Designing a nanobody against a Serratia ANR family regulator

The target is an ANR family transcriptional regulator from Serratia, or possibly one domain of it, and the binder is a nanobody.

Target sequence: MSTLSDETPLDMSDALTPQARLRAVMQQAAQFERDGLFDDATLCWQRGAELSARENERHWCEARALLCQKRGLRGDDVYTR

Starting nanobody: QVQLQESGGGLEQAGDSLRLSCAASGLTSSHYYMGWFRQAPGKEREFVAYISTSDGNTYYTNSVKGRFTISRDNAKNTVYLQMNSLKPEDTAVYYCARILIPIRVVDVGDAAYWGQGTQVTVSS

Here is the predicted structure of the unmutated complex.
């Protein structure tokens, strides 16, 4: 699958389960991370944490958000290099 | 950092038109989505429309389809909301935001870098 940012937006009324919605958010966060957009990735991982129904999923998203936040503060963002 | 500034709000009569602008600075990507939300007095902030800055793809909430048009001027890093056939129920503070998660049921949690808002008032 290509990135969600490059494709037609999903319609939540079209039967997205809570898990499918979280997966879409995590995929978008990971794409921002791969693109070196660490401020965007941070916010998107934080959104993933808000949507998580399970503690392990929430902790994973929070951990990724903190790592991306640290990368952004160090100036590792592609556009600030 | 990304900073967004809305402008163009005002007092209009039902049936009139108004154009809002959202100027962006500090952009960190050439590929992103921008959108408009609005908040009527005593109500929650709700999605209005968004646009992809790369391919121009748009999406609108049902209550504004056919009346509002979102557009972008790439040279100015500015997004516009053309509001035609205004109704009293369009009265709200209009906010510009970057859409991080561009899905068809957009929630306030899917957006970030909010502007300060511009008031639109439509009298009957």
């Amino acid at each position: 699958m290509s990135t969600l940012s490059d494709e037609t937006p999903l319609d939540m009324s079209d039967a997205l389960t809570p898990q499918a919605r979280l997966r879409a958010v995590m995929q978008q966060a990971a794409q921002f991370e791969r693109d070196g957009l660490f401020d965007d990735a941070t916010l998107c991982w934080q959104r993933g944490a808000e949507l998580s129904a399970r503690e392990n999923e929430r902790h994973w998203c929070e951990a990724r958000a903190l790592l991306c936040q640290k990368r952004g503060l160090r100036g590792d963002d592609v556009y600030t290099r | 950092q990304v900073q967004l500034q809305e402008s163009g709000g005002g007092l209009e009569q039902a049936g009139d038109s108004l154009r809002l602008s959202c100027a962006a600075s500090g952009l960190t990507s050439s590929h992103y989505y921008m959108g408009w939300f609005r908040q009527a007095p005593g109500k929650e902030r709700e999605f209005v429309a968004y646009i992809s800055t790369s391919d121009g793809n748009t999406y609108y909430t049902n209550s504004v389809k056919g009346r509002f048009t979102i557009s972008r001027d790439n040279a100015k890093n500015t997004v516009y909301l053309q509001m035609n056939s205004l109704k009293p129920e369009d009265t709200a503070v209009y906010y510009c935001a970057r859409i991080l998660i561009p899905i068809r049921v957009v929630d306030v949690g899917d957006a970030a870098y909010w502007g300060q808002g511009t008031q639109v008032t439509v009298s009957s």

The site is mostly helical. It mixes the target's hydrophobic V25, F32, L43 and C44 with its charged R21, R47 and D40, and L37 lies on a neighboring loop. The nanobody reaches it mainly through CDR3, its third binding loop. Residues are numbered sequentially along each chain, not by an antibody scheme. All structures here are modeled, so every effect on binding is a prediction rather than a measurement.

What does D110H do in the nanobody's CDR3? The predicted effect is strongly negative. Aspartate here forms salt bridges with the target's R21 and R47, and with histidine the complex has no reliable modeled arrangement. Histidine is bulkier and usually neutral, so it probably cannot satisfy these positively charged arginines. The starting design remains the running best.

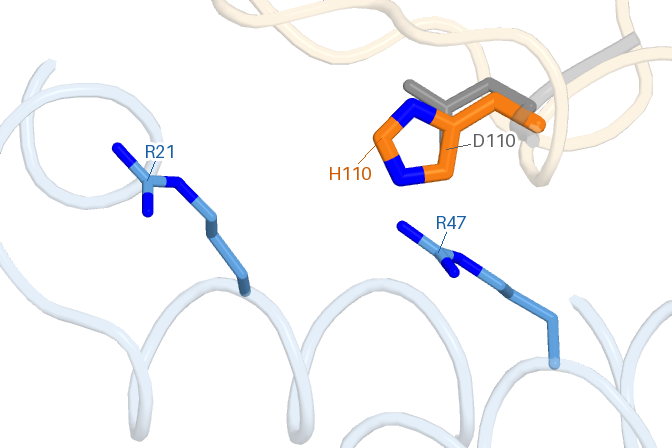
D110H beside the target's R21 and R47, with the old side chain gray, the new one orange and target residues blue. Throughout, dashed lines are the polar contacts of just the one model drawn; only those that persist from model to model count as bonds in the text.

How does the nanobody fare with S30K in CDR1 and D107E in CDR3? This variant is expected to enhance affinity. Neither serine nor lysine at position 30 holds a steady contact. At 107, aspartate pairs only with the target's R47, whereas glutamate, one carbon longer, also lies against R21 and forms a salt bridge with it. Reach is a plausible explanation, though this variant alone cannot assign credit. Both replacements enter the running best.

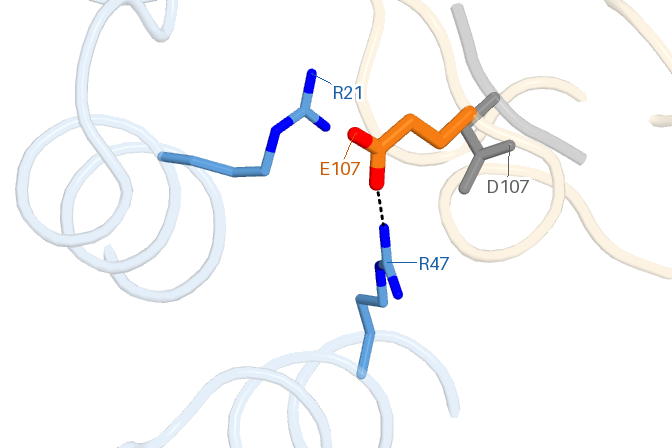
D107E with the target's R21 and R47.

What happens when CDR3 takes R104P and A112L together? The variant scores far below the running best. Arginine only grazes the target's S13, while proline rests on its L10 and M12, and leucine presses on L43 where alanine hardly reached. But the nanobody shifts. Its L100 trades the target's F32 for R47, its I101 leaves C44 and R47, and its V105 meets L16. A stiffer loop or added bulk could be responsible, and neither replacement is kept.

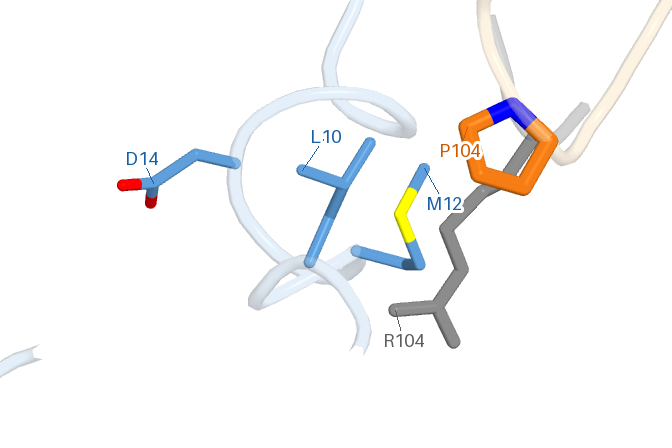
R104P with the target's L10, M12 and D14.

And if E107D restores the nanobody's aspartate while K30 stays? It underperforms in silico. The shorter side chain keeps its salt bridge to the target's R47 but gives up both packing and charge pairing with R21. This isolates position 107 and suggests that the extra length itself helps, since the charge is unchanged. Glutamate stays.

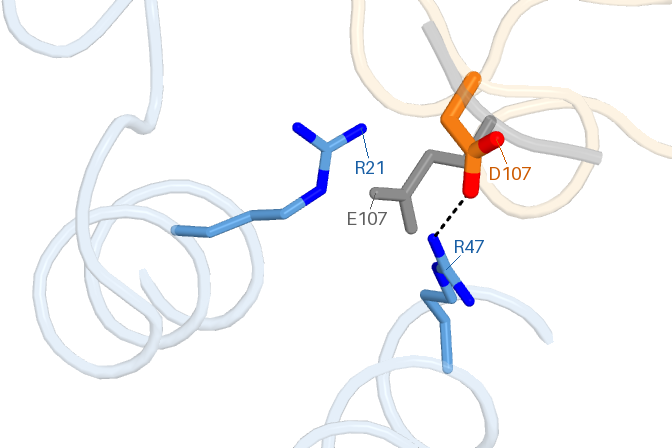
E107D with the target's R21 and R47.

Where does D110T leave the nanobody? It is expected to reduce affinity sharply. The aspartate's salt bridges to the target's R21 and R47 give way to a complex that cannot be placed with confidence. Threonine is close to aspartate in size and can hydrogen bond, which points to the missing charge as the problem. D110 is retained.

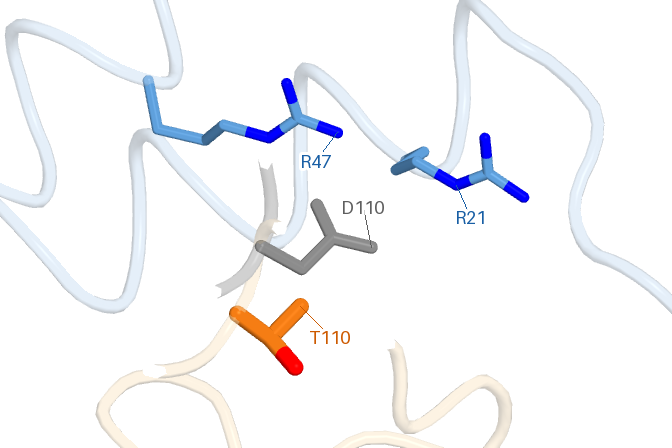
D110T with the target's R21 and R47.

What follows from Y113V, at the end of CDR3? The predicted effect is large and negative. Tyrosine does double duty, with a hydrogen bond to the target's D40 and packing against its L43. Valine makes no lasting contact, presumably because it is too short and lacks a hydroxyl. The running best keeps tyrosine.

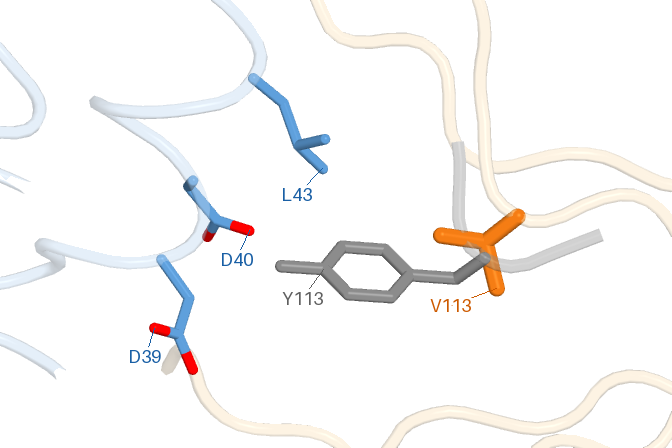
Y113V with the target's D39, D40 and L43.

How do S29N in CDR1 and G109D in CDR3 combine? Together they score below the running best. Position 29 just brushes the target's L37 with either side chain. Glycine 109 hydrogen bonds through its backbone to the target's R47, while aspartate packs there and forms a salt bridge, but also sits near the target's E50. Repulsion between the acids, or the loss of glycine's flexibility, may outweigh the new charge pair. Both replacements are dropped.

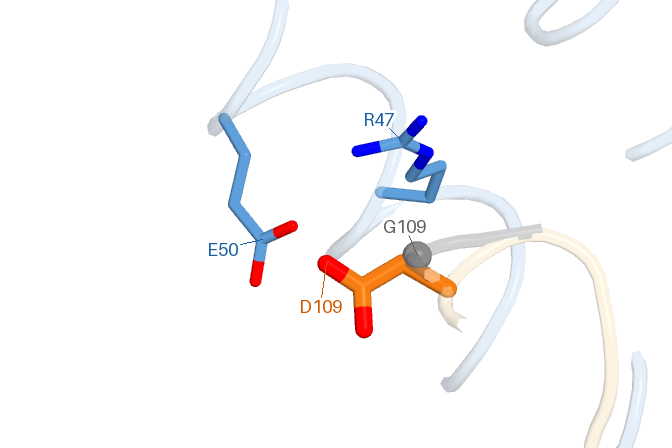
G109D with the target's R47 and E50.

What comes of R98Y, at the start of CDR3? This variant underperforms badly in silico. Arginine's salt bridge to the target's D40 becomes a neutral hydrogen bond from tyrosine. The nanobody moves, its Y113 loses its own hydrogen bond to D40, and its V105 comes to rest on the target's L16. D40 appears to be better served by a flexible, positive partner, so R98 remains.

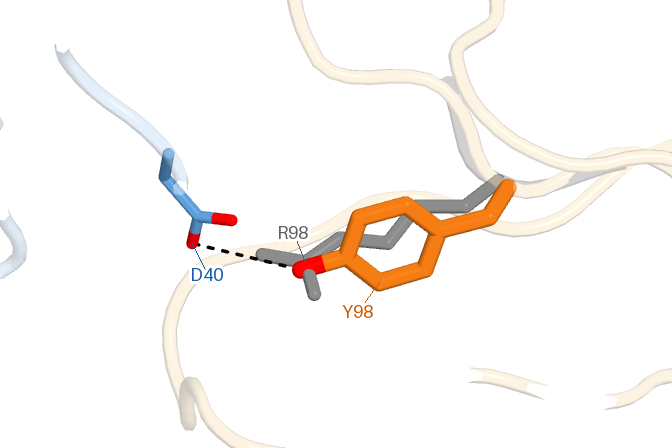
R98Y with the target's D40, the old binder laid onto the new pose.

What about D110S in the nanobody? It falls far below the running best in silico. Once more, no dependable binding geometry emerges without the salt bridges to the target's R21 and R47. Serine is small, so crowding is an unlikely cause. What histidine, threonine and serine share is the absence of a negative charge, and aspartate stays.

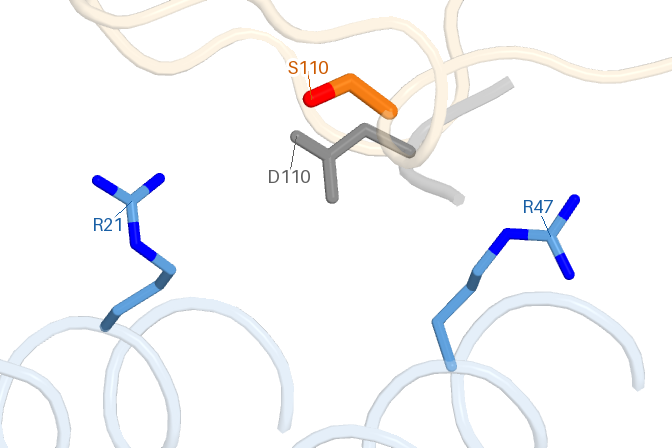
D110S with the target's R21 and R47.

How does CDR3 respond to R104S with E107G? The pair is expected to reduce affinity greatly. Serine settles against the target's M12, where arginine had only skimmed S13. Glycine gives up glutamate's salt bridges to the target's R21 and R47, leaving a faint touch on R21, and the binding position changes. The lost acid is the likelier cause, given the earlier result at 107, though the replacements are not separated. Neither is adopted.

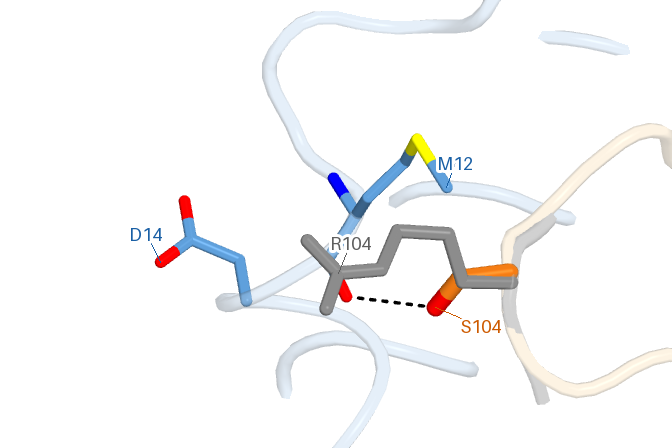
R104S with the target's M12 and D14.

What does the nanobody's S29N do alone? The predicted effect is essentially neutral. Asparagine lies more fully against the target's L37 than serine does, to no evident benefit, and serine is kept. This suggests that G109D was the costly member of the earlier pair.

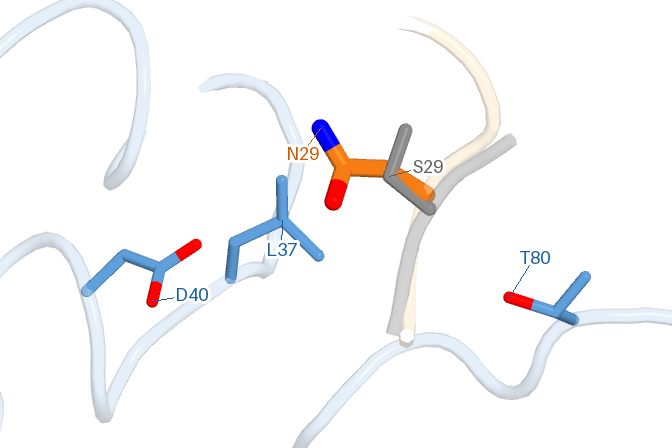
S29N with the target's L37, D40 and T80.

How much do L100I and I103V matter in CDR3? The variant scores below the running best. Leucine 100 nestles against the target's F32, D40 and L43. Isoleucine keeps F32 and finds C44, but loses the other contacts. At 103, a light touch on the target's A15 and R21 shrinks to R21 alone. Isoleucine branches nearer the backbone than leucine, so shape at 100 may explain the result, although it is not tested alone. The running best is unchanged.

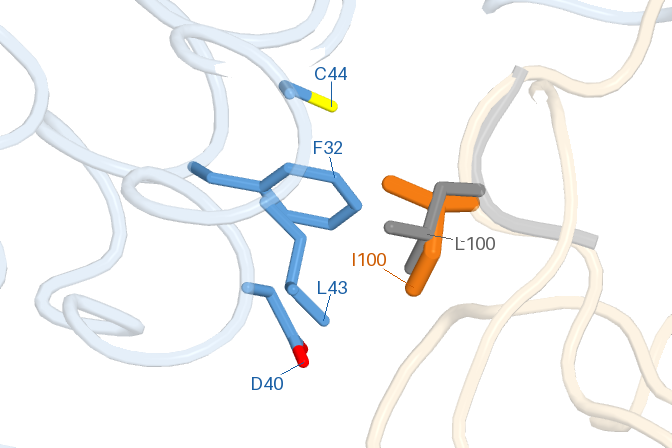
L100I with the target's F32, D40, L43 and C44.

What is the effect of V105D in CDR3? It outperforms the running best in silico. Valine hydrogen bonds to the target's R21 through its backbone, and aspartate preserves that bond while adding a salt bridge to the same arginine. The benefit probably comes from supplying a complementary charge where the backbone is already well placed. D105 joins the running best.

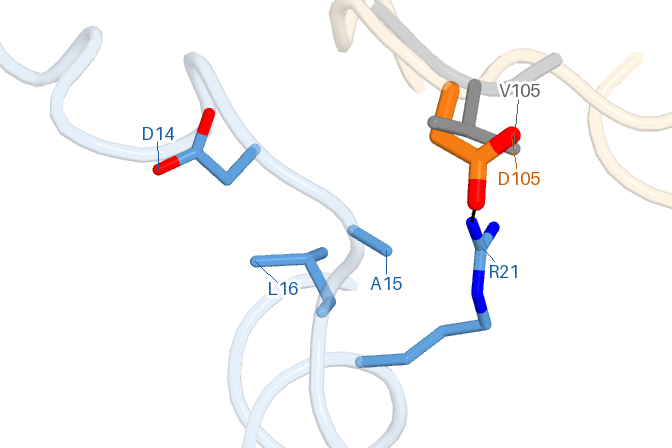
V105D with the target's D14, A15, L16 and R21.

What results from Y33D in CDR1 with Y113P in CDR3? The predicted effect is negative. Position 33 has no stable contact before or after. Proline at 113 forfeits the hydrogen bond to the target's D40 and the packing on L43, and the nanobody repositions. That resembles Y113V, though the contacts do not explain why the penalty is milder here. Both tyrosines stay.

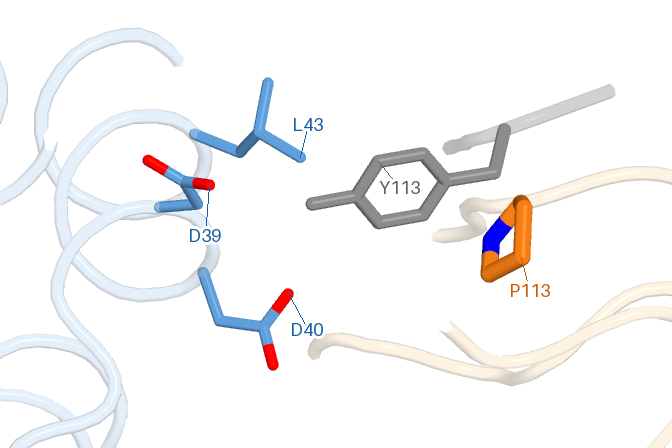
Y113P with the target's D39, D40 and L43.

Where do D105G and A112L take the nanobody? They are expected to reduce affinity substantially. Glycine loses the salt bridge and backbone hydrogen bond to the target's R21, scarcely reaching it, while leucine 112 again leans on L43. In the shifted complex, the nanobody's I101 hydrogen bonds through its backbone to the target's Q28 and its I103 meets A24, but its L100 comes away from F32, D40 and L43. Either replacement could contribute, and both are discarded.

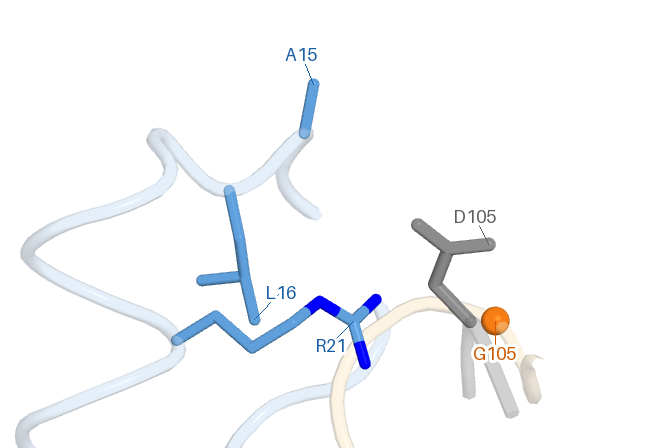
D105G with the target's A15, L16 and R21.

What do Y32P in CDR1 and T53L in CDR2 bring? This variant scores above the running best. Neither position contacts the target steadily, before or after. Elsewhere, the nanobody's K30 now packs on the target's D35, its H31 meets F32, and its Y113 adds a hydrogen bond to the backbone of D40, while its G109 loses the backbone bond to R47. The effect seems indirect, perhaps through proline reshaping CDR1, but neither replacement can be credited alone. Both are carried forward.

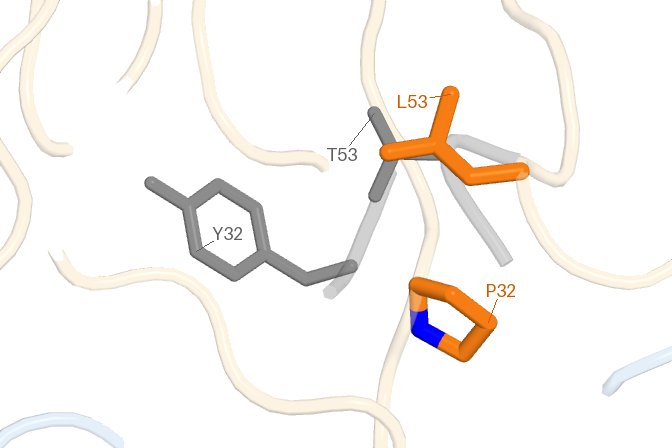
The nanobody's Y32P and T53L, with no target residue close enough to be drawn.

How does I103M fare alongside A112L in CDR3? The predicted effect is strongly negative. Isoleucine 103 only skirts the target's P9, L16 and R21, whereas methionine packs against L16 and R21, and leucine 112 bears on L43. The nanobody shifts, with its L100 exchanging the target's D40 and L43 for C44, and its I101 exchanging C44 for A24. The added packing seems to come at the expense of the existing fit, so neither replacement is kept.

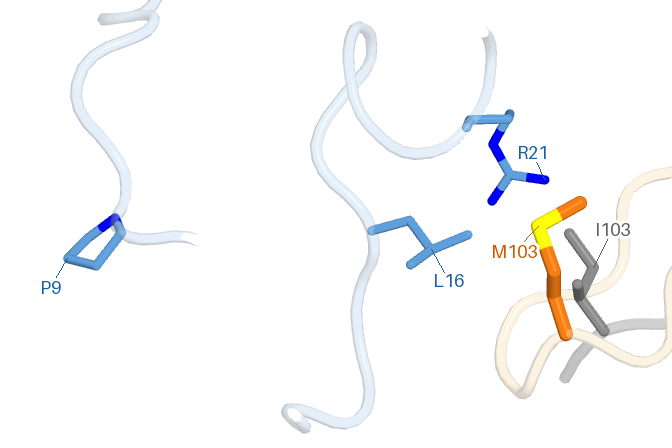
I103M with the target's P9, L16 and R21.

And what of T28K in CDR1 with A112L? The variant underperforms by a wide margin in silico. Threonine rests on the target's L37. Lysine instead forms salt bridges with its D39 and D77, and engages Y79 through packing and a backbone hydrogen bond. Leucine 112 once again packs on L43, and the complex rearranges. The nanobody's E107 gains a salt bridge to the target's R21 and its G109 a backbone bond to R47, but its H31 loses F32 and its L100 loses F32 and D40. Both replacements are set aside. Every variant containing A112L shifts and disturbs L100, suggesting that leucine crowds this spot, although it is never tested alone.

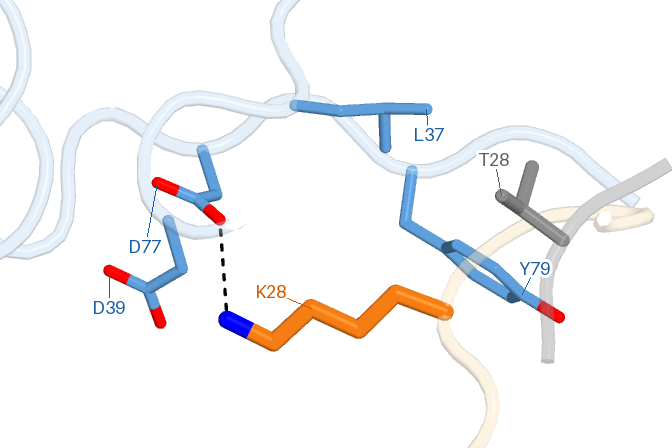
T28K with the target's L37, D39, D77 and Y79, the old binder laid onto the new pose.

The best design overall carries S30K, Y32P, T53L, V105D and D107E. It scores far above the starting nanobody, and its interface is modeled with confidence.

Final nanobody: QVQLQESGGGLEQAGDSLRLSCAASGLTSKHPYMGWFRQAPGKEREFVAYISLSDGNTYYTNSVKGRFTISRDNAKNTVYLQMNSLKPEDTAVYYCARILIPIRDVEVGDAAYWGQGTQVTVSS

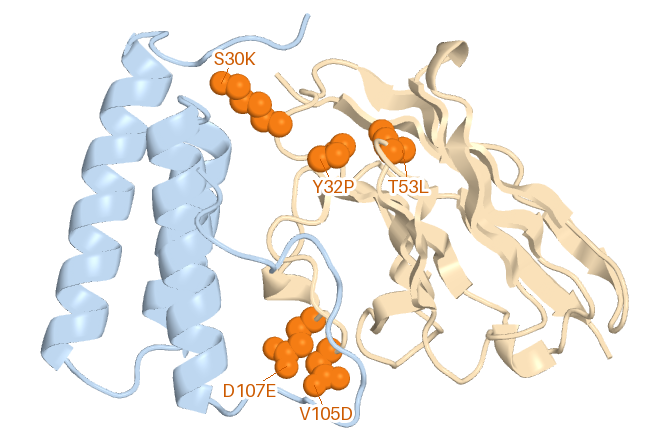
The whole final complex, with the target pale blue, the binder pale orange and the side chains that differ from the start as orange spheres.

What, then, does this target want? The predictions favor acids facing its R21 and R47. In the final model, the nanobody's D110 pairs with both, D105 with R21, and E107, preferred over the shorter aspartate, with R47. The target's D40 favors the positive charge of the nanobody's R98 and the hydrogen bonding of its Y113, which also covers L43. Hydrophobic side chains complete the core, with the nanobody's L100 against the target's F32 and L43, and its I101 against V25 and C44. At the rim, CDR1 contributes T28, K30 and H31 against the target's L37, D35 and F32, respectively.

The predictions argue against removing the charge at the nanobody's 110 or 98, or the tyrosine at 113. With less certainty, they discourage bulk at 112, earlier branching at 100, and an acid at 109 near the target's E50. New contacts tend to be favored only when they leave the core in place.